# Substitutions in a minibinder against a GNAT family acetyltransferase

The target is a GNAT family acetyltransferase from Alphaproteobacteria. Its site comprises the N-terminal tail, the strand that follows and a neighbouring helix.

Target sequence: MSTDTLTFRPIEDGDIEDVVALWQRCDLTRPWNDPAKDIAFARAQPNADILLGILDGRIAASVMVGHDGHRGIVYYVAVDPDHRRKGLGRQVMQAAEAWLVERGVWKLNLVVRPENEGVRSFYEQLGYEVEPRLNMARRLIDQDTDRDGKGRPAYSSDS

Starting 65-residue minibinder: GKIYSVVARFRIGGRLMIKVIRARSYEGLVEKVEEWLESIKDSADDYEEVLRNAYKDLDKIKKAQ

Computed backbone of the complex, before any changes:
Amino acid sequence: MSTDTLTFRPIEDGDIEDVVALWQRCDLTRPWNDPAKDIAFARAQPNADILLGILDGRIAASVMVGHDGHRGIVYYVAVDPDHRRKGLGRQVMQAAEAWLVERGVWKLNLVVRPENEGVRSFYEQLGYEVEPRLNMARRLIDQDTDRDGKGRPAYSSDS
Amino acid sequence: GKIYSVVARFRIGGRLMIKVIRARSYEGLVEKVEEWLESIKDSADDYEEVLRNAYKDLDKIKKAQ
């Protein structure tokens, strides 16, 4: 059981390429999405940020953390595959929780695909509980018209 | 095997930093926390508050033993 420690800091402009590479290694990106746009959007918000976990001077983990004026949420929870089984995922979530608590947020919600038993088990071991609810969504912008007018398949990702 | 941990928030140059400190014993945790506090003493904007909060967290962990 590892006692490696991470220092978490906000993302900076110079980190973006390495963060995108981390997300690609973790299968958190899709070819038709632009993760740099997701980063830019989150950084422009007063209620969101991207925290990077630093181990030995290198980016080993990330979390996009924010709140909607009521509850916290995370996206892009990533641990470099080269550092698996070292307890870094727990530290990532501890940092996101500390970031939220500092801002007065006392509950963090997240969404897990029901068939992803590994991800569910990870959060349950951290003390997260399944709350039976329907997650309902509506696309507000027709993204098929944003790329050369060609249709592309709807793509759902909840992590 | 129990893992003891402290999650500490501090600022350098106005920038929020978060340190997660872990150890296999309470005594080891204290040692690592004190080493970390010394390492940021001259750079942390809010050092005195960070120091107070760190020892408050250590006291909570000690009492929970």
């Amino acid at each position: 059981m590892s006692t490696d420690t991470l220092t978490f800091r906000p993302i900076e402009d110079g980190d973006i390429e390495d963060v995108v590479a981390l997300w690609q290694r973790c299968d958190l990106t899709r070819p038709w999405n632009d993760p740099a746009k997701d980063i830019a959007f989150a950084r422009a918000q007063p209620n969101a940020d991207i925290l990077l976990g630093i181990l030995d001077g290198r980016i080993a983990a990330s979390v996009m953390v924010g709140h909607d004026g009521h509850r916290g949420i995370v996206y892009y929870v990533a641990v470099d595959p080269d550092h698996r089984r070292k307890g870094l995922g727990r530290q990532v979530m501890q940092a996101a929780e500390a970031w939220l608590v500092e801002r007065g947020v006392w509950k963090l919600n997240l969404v897990v695909r029901p068939e992803n038993e590994g991800v569910r088990s990870f959060y349950e071991q951290l003390g997260y509980e399944v709350e039976p609810r329907l997650n309902m969504a509506r696309r507000l912008i027709d993204q098929d018209t944003d790329r050369d007018g060609k249709g592309r398949p709807a793509y759902s990702s909840d992590s | 095997g129990k893992i003891y941990s402290v999650v500490a928030r501090f600022r350098i140059g106005g920038r929020l930093m978060i340190k997660v400190i872990r150890a296999r014993s309470y005594e080891g945790l204290v040692e690592k926390v004190e080493e970390w506090l010394e390492s940021i003493k001259d750079s942390a904007d809010d050092y005195e508050e960070v120091l107070r909060n760190a020892y408050k967290d250590l006291d909570k962990i000690k009492k929970a033993q």

All structures and binding outcomes here are computed, not measured. Each mutant is made from the current lead, the best design so far, and compared with it.

## 1. R22T

Binder Arg22, in the second strand, hydrogen-bonds to the target's Ser2 backbone, touches Thr3 and Gln91, and lies near Arg90. Does R22T leave binding increased, decreased or unchanged?

Prediction: Essentially unchanged, so the start remains the current lead. Threonine bonds to the target's Thr3 backbone. Relief from charge repulsion may be offset by lost packing.

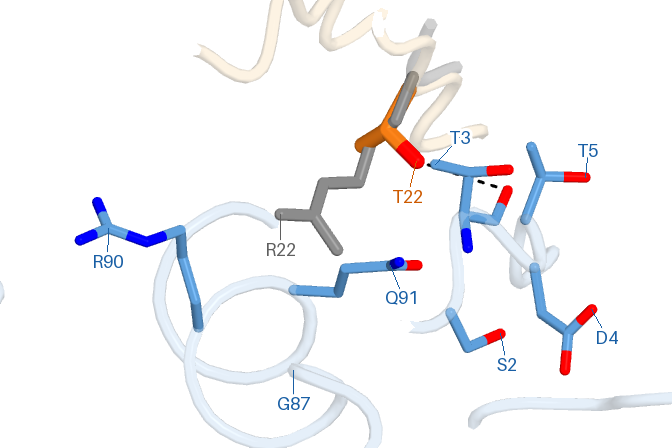
R22T, with the old side chain gray, the new one orange, and target residues including Thr3, Arg90 and Gln91 blue. These views use one predicted model apiece and draw its polar contacts as dashes; the description keeps to bonds found in a majority of the models.

## 2. R24K

Binder Arg24, in a loop, hydrogen-bonds to the target's Met1 backbone and touches Thr3. Were the binder to carry R24K, how would it fare?

Prediction: Likely on par with the current lead, which stays. Lysine keeps only the Thr3 contact, suggesting that the hydrogen bond matters little.

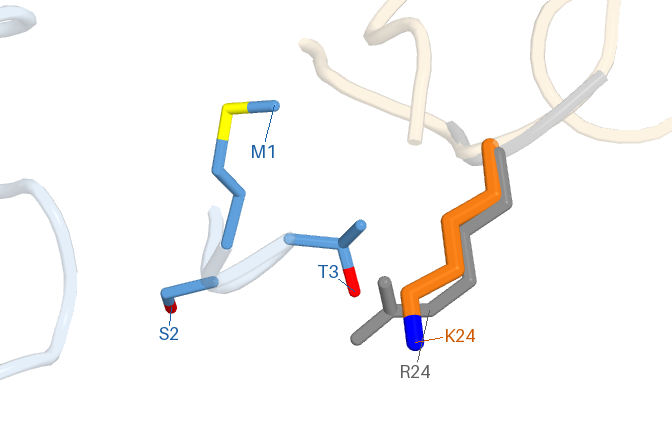
R24K beside target Met1, Ser2 and Thr3.

## 3. R22P

Binder Arg22 still sits by the target's tail, Arg90 and Gln91. Is binding lower or higher after R22P?

Prediction: Higher, and this becomes the current lead. Proline rests against target Thr3, Asp4, Thr5 and Gln91. Binder Lys19 gains a hydrogen bond to target Thr5, while binder Arg11 loses its salt bridge to target Glu102. Since threonine also removes the charge, proline's shape and rigidity probably make the difference.

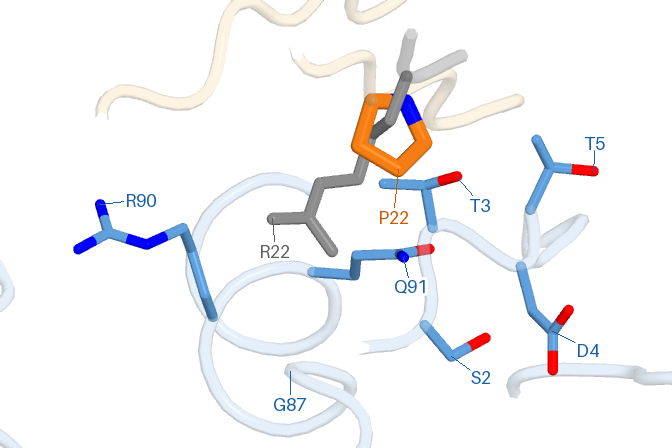
R22P among target Thr3, Asp4, Thr5, Arg90 and Gln91.

## 4. K32M

Binder Lys32, in the first helix, hydrogen-bonds to the backbone and side chain of target Thr3. Can you tell me whether K32M improves or worsens binding?

Prediction: Neither; it looks neutral, and lysine stays. Methionine only grazes the tail, and contacts with target Met1 are lost elsewhere, so these links seem dispensable.

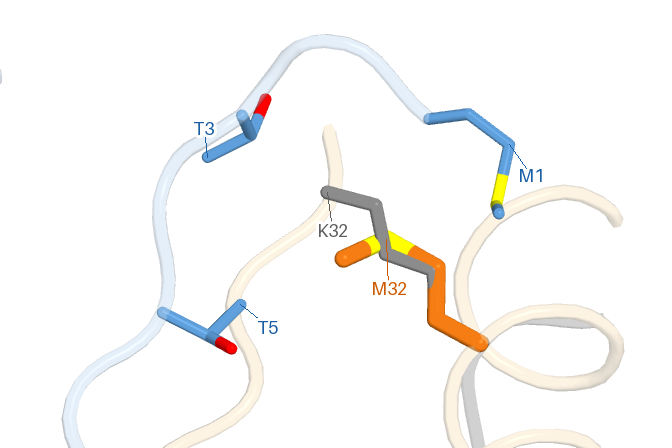
K32M near target Met1, Thr3 and Thr5.

## 5. V20F

Binder Val20, in the second strand, pairs backbones with the target's Leu6 and nestles against Phe8 and Gln91. Plainly, does V20F help or harm binding?

Prediction: It harms it greatly and is dropped. The mutant cannot be placed reliably on the target, perhaps because the ring is too bulky to let the strands pair.

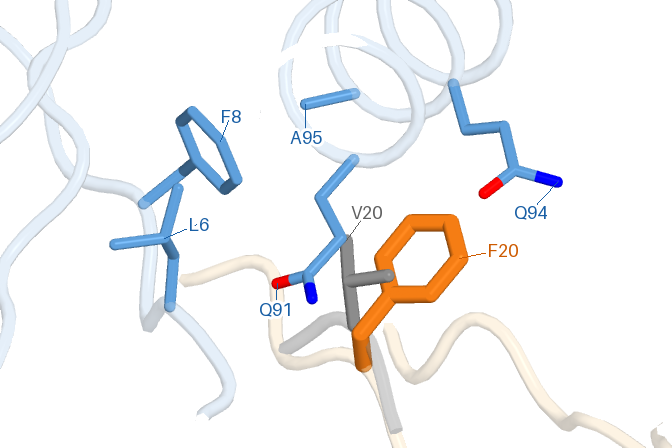
V20F with target Leu6, Phe8 and Gln91.

## 6. I21Q

Binder Ile21, next along the strand, leans on target Thr5. Would you class binding after I21Q as increased, decreased or unchanged?

Prediction: About unchanged, so isoleucine remains. Glutamine hardly reaches Thr5, which suggests that this packing contributes little.

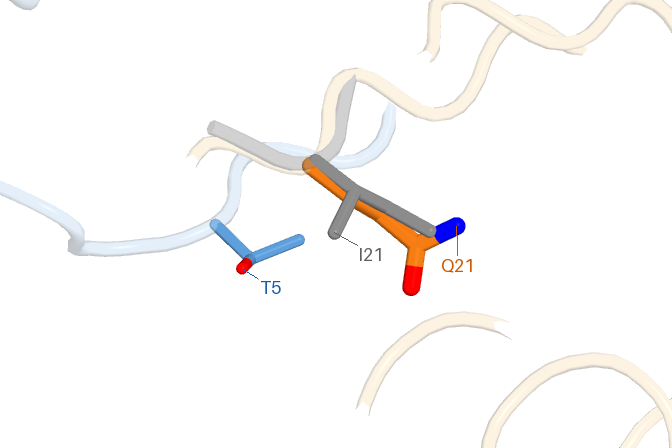
I21Q next to target Thr5.

## 7. V7Q

Binder Val7, in the first strand, touches Gln94 on the target helix. How would a binder carrying V7Q fare?

Prediction: Likely worse than the current lead, which stays. No dependable bound arrangement emerges to explain why, though a long polar side chain may fit less well than compact, strand-favoring valine.

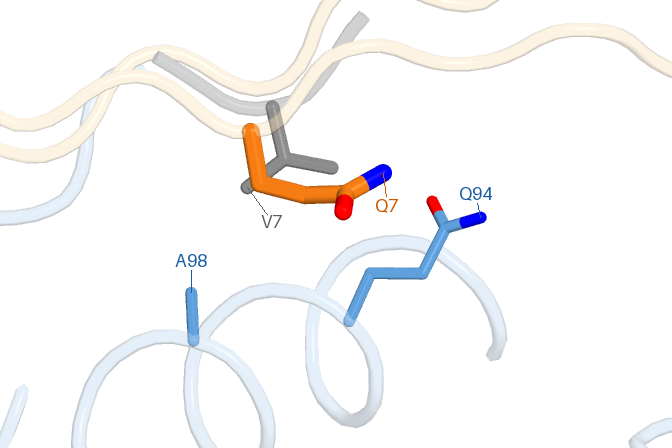
V7Q beside target Gln94 and Ala98.

## 8. P22H

Binder Pro22 contacts target Thr3, Asp4, Thr5 and Gln91. Does binding end up lower or higher after P22H?

Prediction: Lower, so proline stays. Histidine lies against the target's Arg90 and Gln91 and hydrogen-bonds to Gln94. These helix contacts apparently cannot replace proline's fit against the tail.

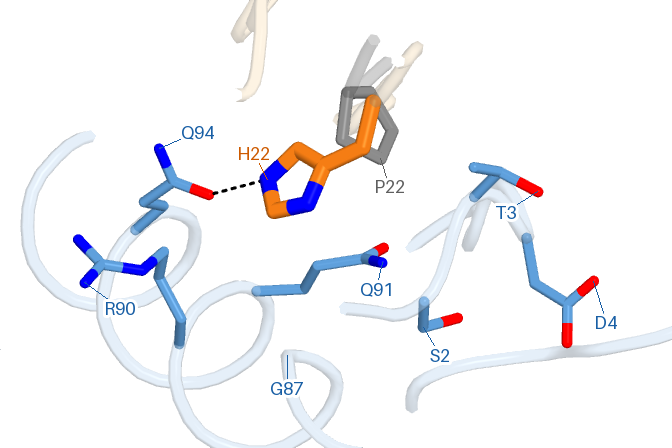
P22H with target Thr3, Asp4, Arg90, Gln91 and Gln94.

## 9. K19L

Binder Lys19, in the second strand, hydrogen-bonds to target Thr5 and Thr7. Can you say whether K19L improves or worsens binding?

Prediction: It worsens it and is set aside. Leucine touches both threonines but cannot bond to their hydroxyls, a likely cause of the decline.

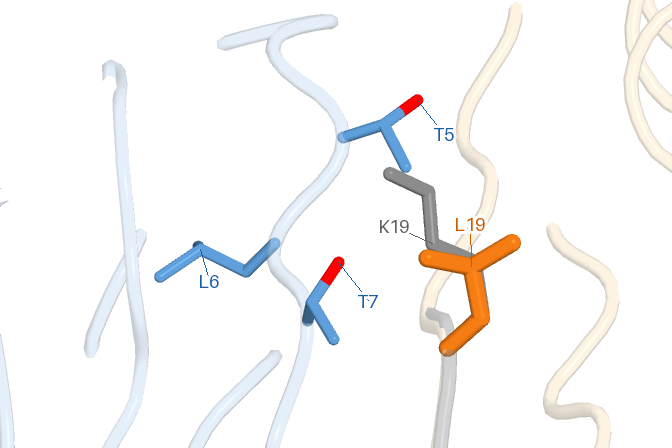
K19L alongside target Thr5, Leu6 and Thr7.

## 10. I18T

Binder Ile18, in the second strand, pairs backbones with the target's Phe8 and touches Ala95. Put simply, does I18T help or harm?

Prediction: Neither, really, and isoleucine stays. Threonine loses the Ala95 contact but keeps the backbone hydrogen bond, which may suffice in this design.

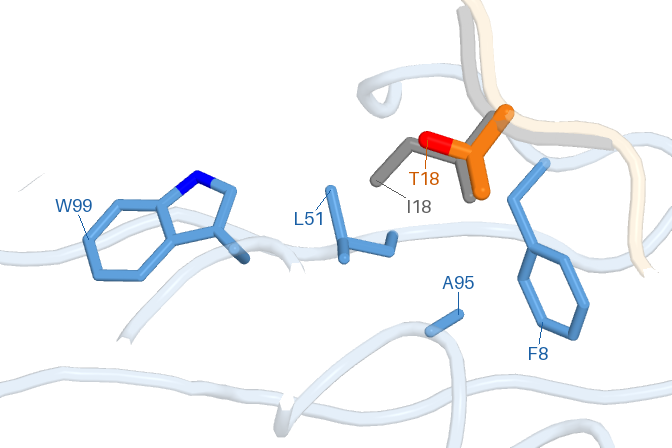
I18T among target Phe8, Leu51, Ala95 and Trp99.

## 11. V20L

Binder Val20 fits against target Phe8 and Gln91. Is binding increased, decreased or unchanged by V20L?

Prediction: Sharply decreased, so valine stays. The modelled complex is uncertain. Even one extra carbon, with different branching, may be more than this space allows.

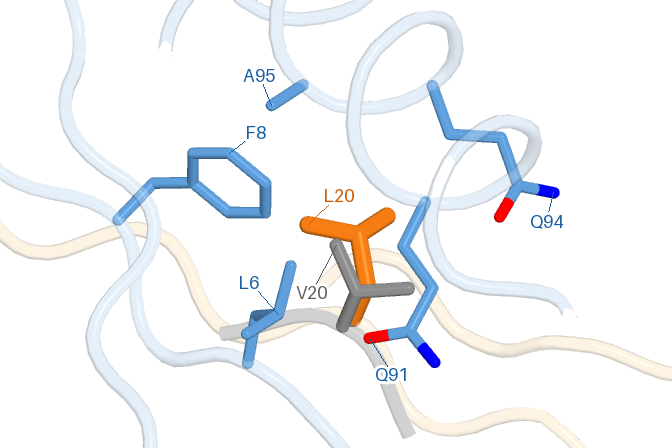
V20L near target Leu6, Phe8 and Gln91.

## 12. V20M

Binder Val20 also holds the backbone pairing with target Leu6. Were the binder to carry a flexible side chain through V20M, how would it fare?

Prediction: Likely far worse than the current lead, which stays. Again there is no trustworthy placement. All three larger residues fare badly, pointing to a tight size limit.

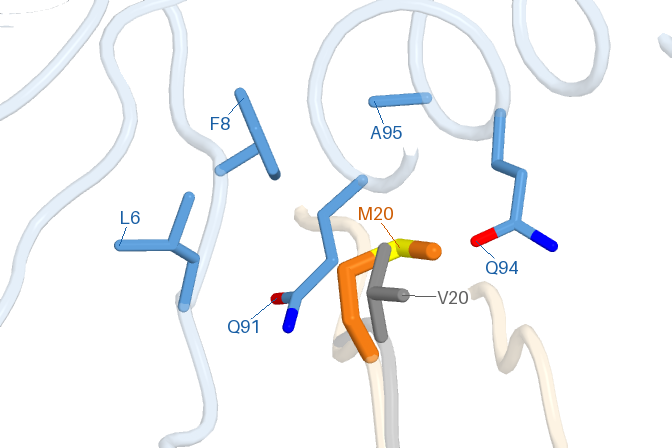
V20M with target Leu6, Phe8, Gln91 and Ala95.

## 13. R9P

Binder Arg9, in the first strand, lies against target Glu102 and forms a salt bridge with it. Is binding lower or higher after R9P?

Prediction: Much higher, making this the current lead. Proline only brushes Glu102. Binder Arg15 gains a hydrogen bond to the target's Pro10 backbone, and binder Ile18 regains target Ala98. Proline may help the strands settle, though the contacts hardly explain so large a gain.

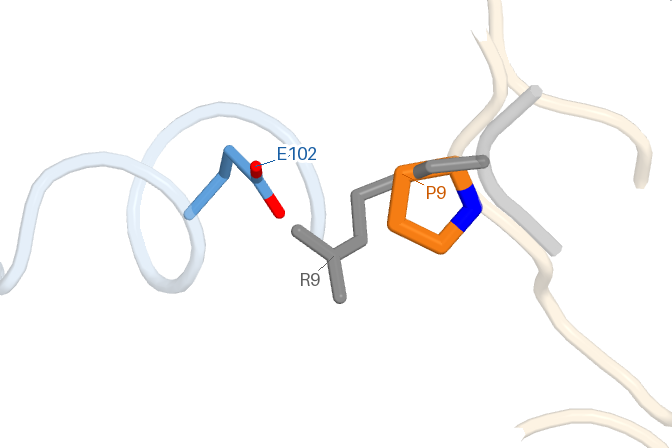
R9P beside target Glu102.

## 14. L16P

Binder Leu16, early in the second strand, skims target Pro10, Trp99, Glu102 and Arg103. Can you tell me whether L16P improves or worsens binding?

Prediction: It improves it and is carried forward. The new proline sits against target Pro10, although binder Arg15 loses its hydrogen bond there. Closer packing and a stiffer backbone may both contribute.

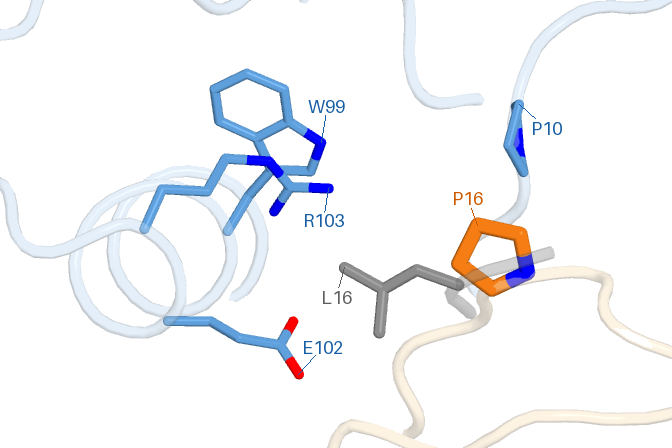
L16P with target Pro10, Trp99, Glu102 and Arg103.

## 15. P22K

Binder Pro22 spans target Thr3, Asp4, Thr5 and Gln91. In plain terms, does P22K help or harm?

Prediction: It harms binding severely and is dropped. Of those partners, lysine keeps only Thr3 and Gln91. It probably sacrifices proline's fit while returning positive charge near target Arg90.

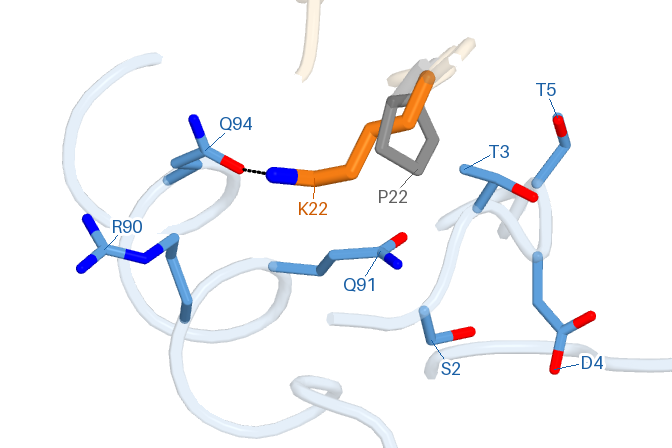
P22K among target Thr3, Asp4, Thr5, Arg90 and Gln91.

## 16. I18T

In the current lead, binder Ile18 now reaches target Ala95, Ala98 and Trp99. Does I18T leave binding increased, decreased or unchanged here?

Prediction: Decreased, so isoleucine stays. Threonine keeps the backbone bond to target Phe8 but loses the helix contacts. The same substitution is neutral in mutant 10, plausibly because there is less hydrophobic packing to lose there.

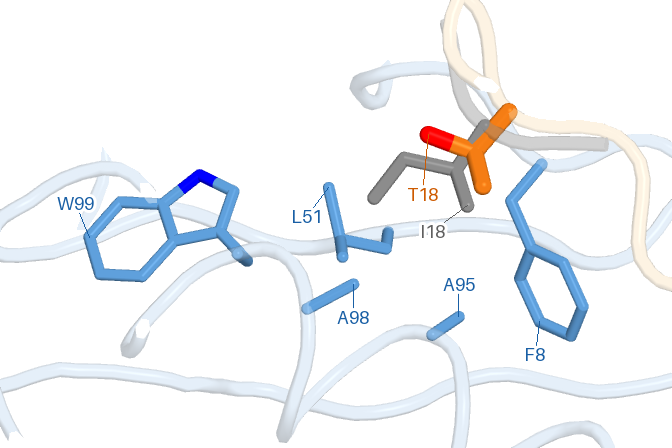
I18T with target Phe8, Ala95, Ala98 and Trp99.

## 17. A23R

Binder Ala23, ending the second strand, lightly contacts target Thr3. How would the binder fare with A23R?

Prediction: Likely much worse than the current lead, which stays. No reliable complex is obtained, so crowding by the long, charged side chain is only a possible explanation.

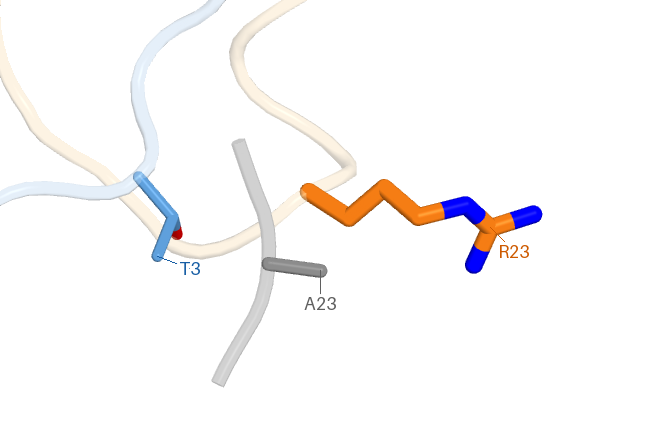
A23R laid onto the earlier design's pose, near target Thr3.

## 18. R24F

Binder Arg24 touches target Met1 and Thr3 and bonds to the Met1 backbone. Is binding lower or higher after R24F?

Prediction: Neither; it is essentially the same, and arginine stays. Phenylalanine, like lysine, keeps only the Thr3 contact, suggesting a tolerant position.

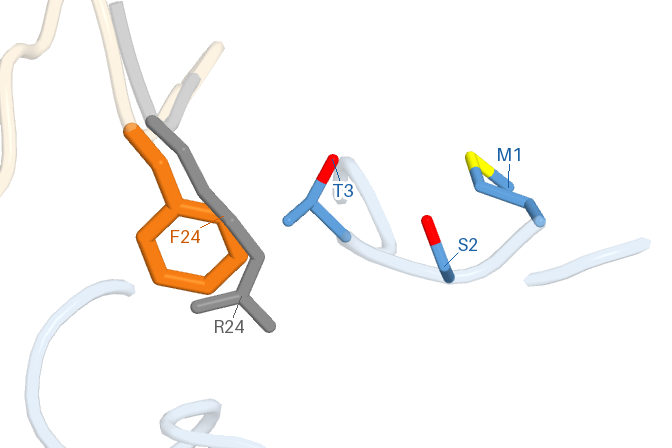
R24F beside target Met1, Ser2 and Thr3.

## 19. R15Y

Binder Arg15, in the second strand, forms a salt bridge with target Glu12 but lies close to the target's positive Arg9. Does R15Y improve or worsen binding?

Prediction: It improves it and is kept. Tyrosine lies against target Arg9, Pro10 and Glu12 and hydrogen-bonds to Glu12. It likely removes repulsion and adds packing while preserving a polar link.

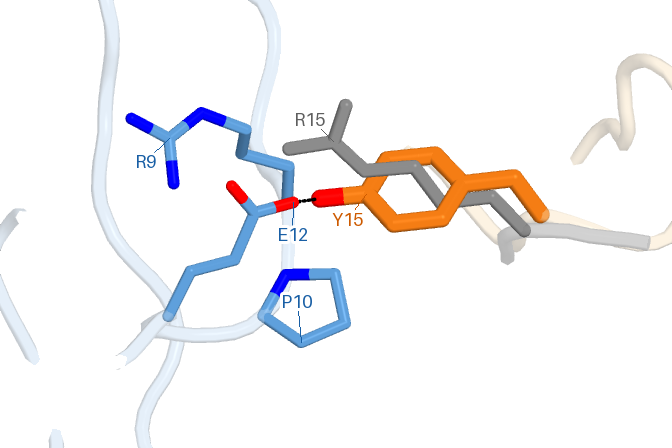
R15Y with target Arg9, Pro10 and Glu12.

## Which design ranks best overall?

Mutant 19, carrying R9P/R15Y/L16P/R22P, is predicted to bind far better than the start, with a confidently modelled interface.

Final sequence: GKIYSVVAPFRIGGYPMIKVIPARSYEGLVEKVEEWLESIKDSADDYEEVLRNAYKDLDKIKKAQ

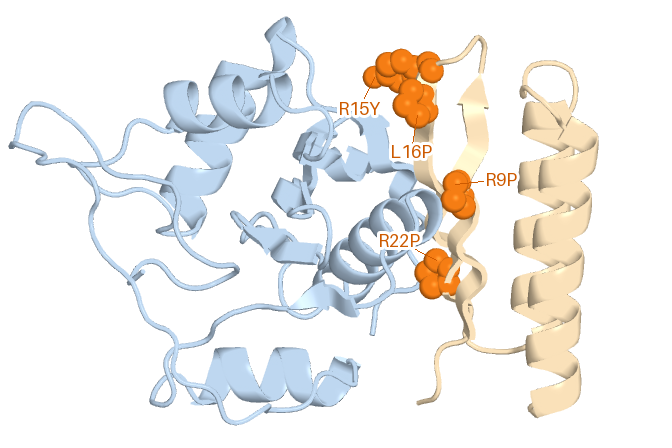
The final complex, with the target pale blue, the binder pale orange and the R9P/R15Y/L16P/R22P side chains as orange spheres.

## What does this target want from a binder?

The predictions favor a binder strand whose Ile18 and Val20 pair backbones with target Phe8 and Leu6 and set hydrophobic side chains against the target helix. Nearby in the binder, they favor compact valine at 7, hydrogen-bonding lysine at 19, uncharged aromatic tyrosine at 15, and proline at 9, 16 and 22. Proline often disrupts strands, so that preference is probably specific to these positions.

Binder positions 21, 24 and 32 tolerate the substitutions tried. The predictions argue against larger residues at 20, glutamine at 7, leucine at 19, histidine or lysine at 22, arginine at 23, and threonine at 18 once isoleucine is well packed there.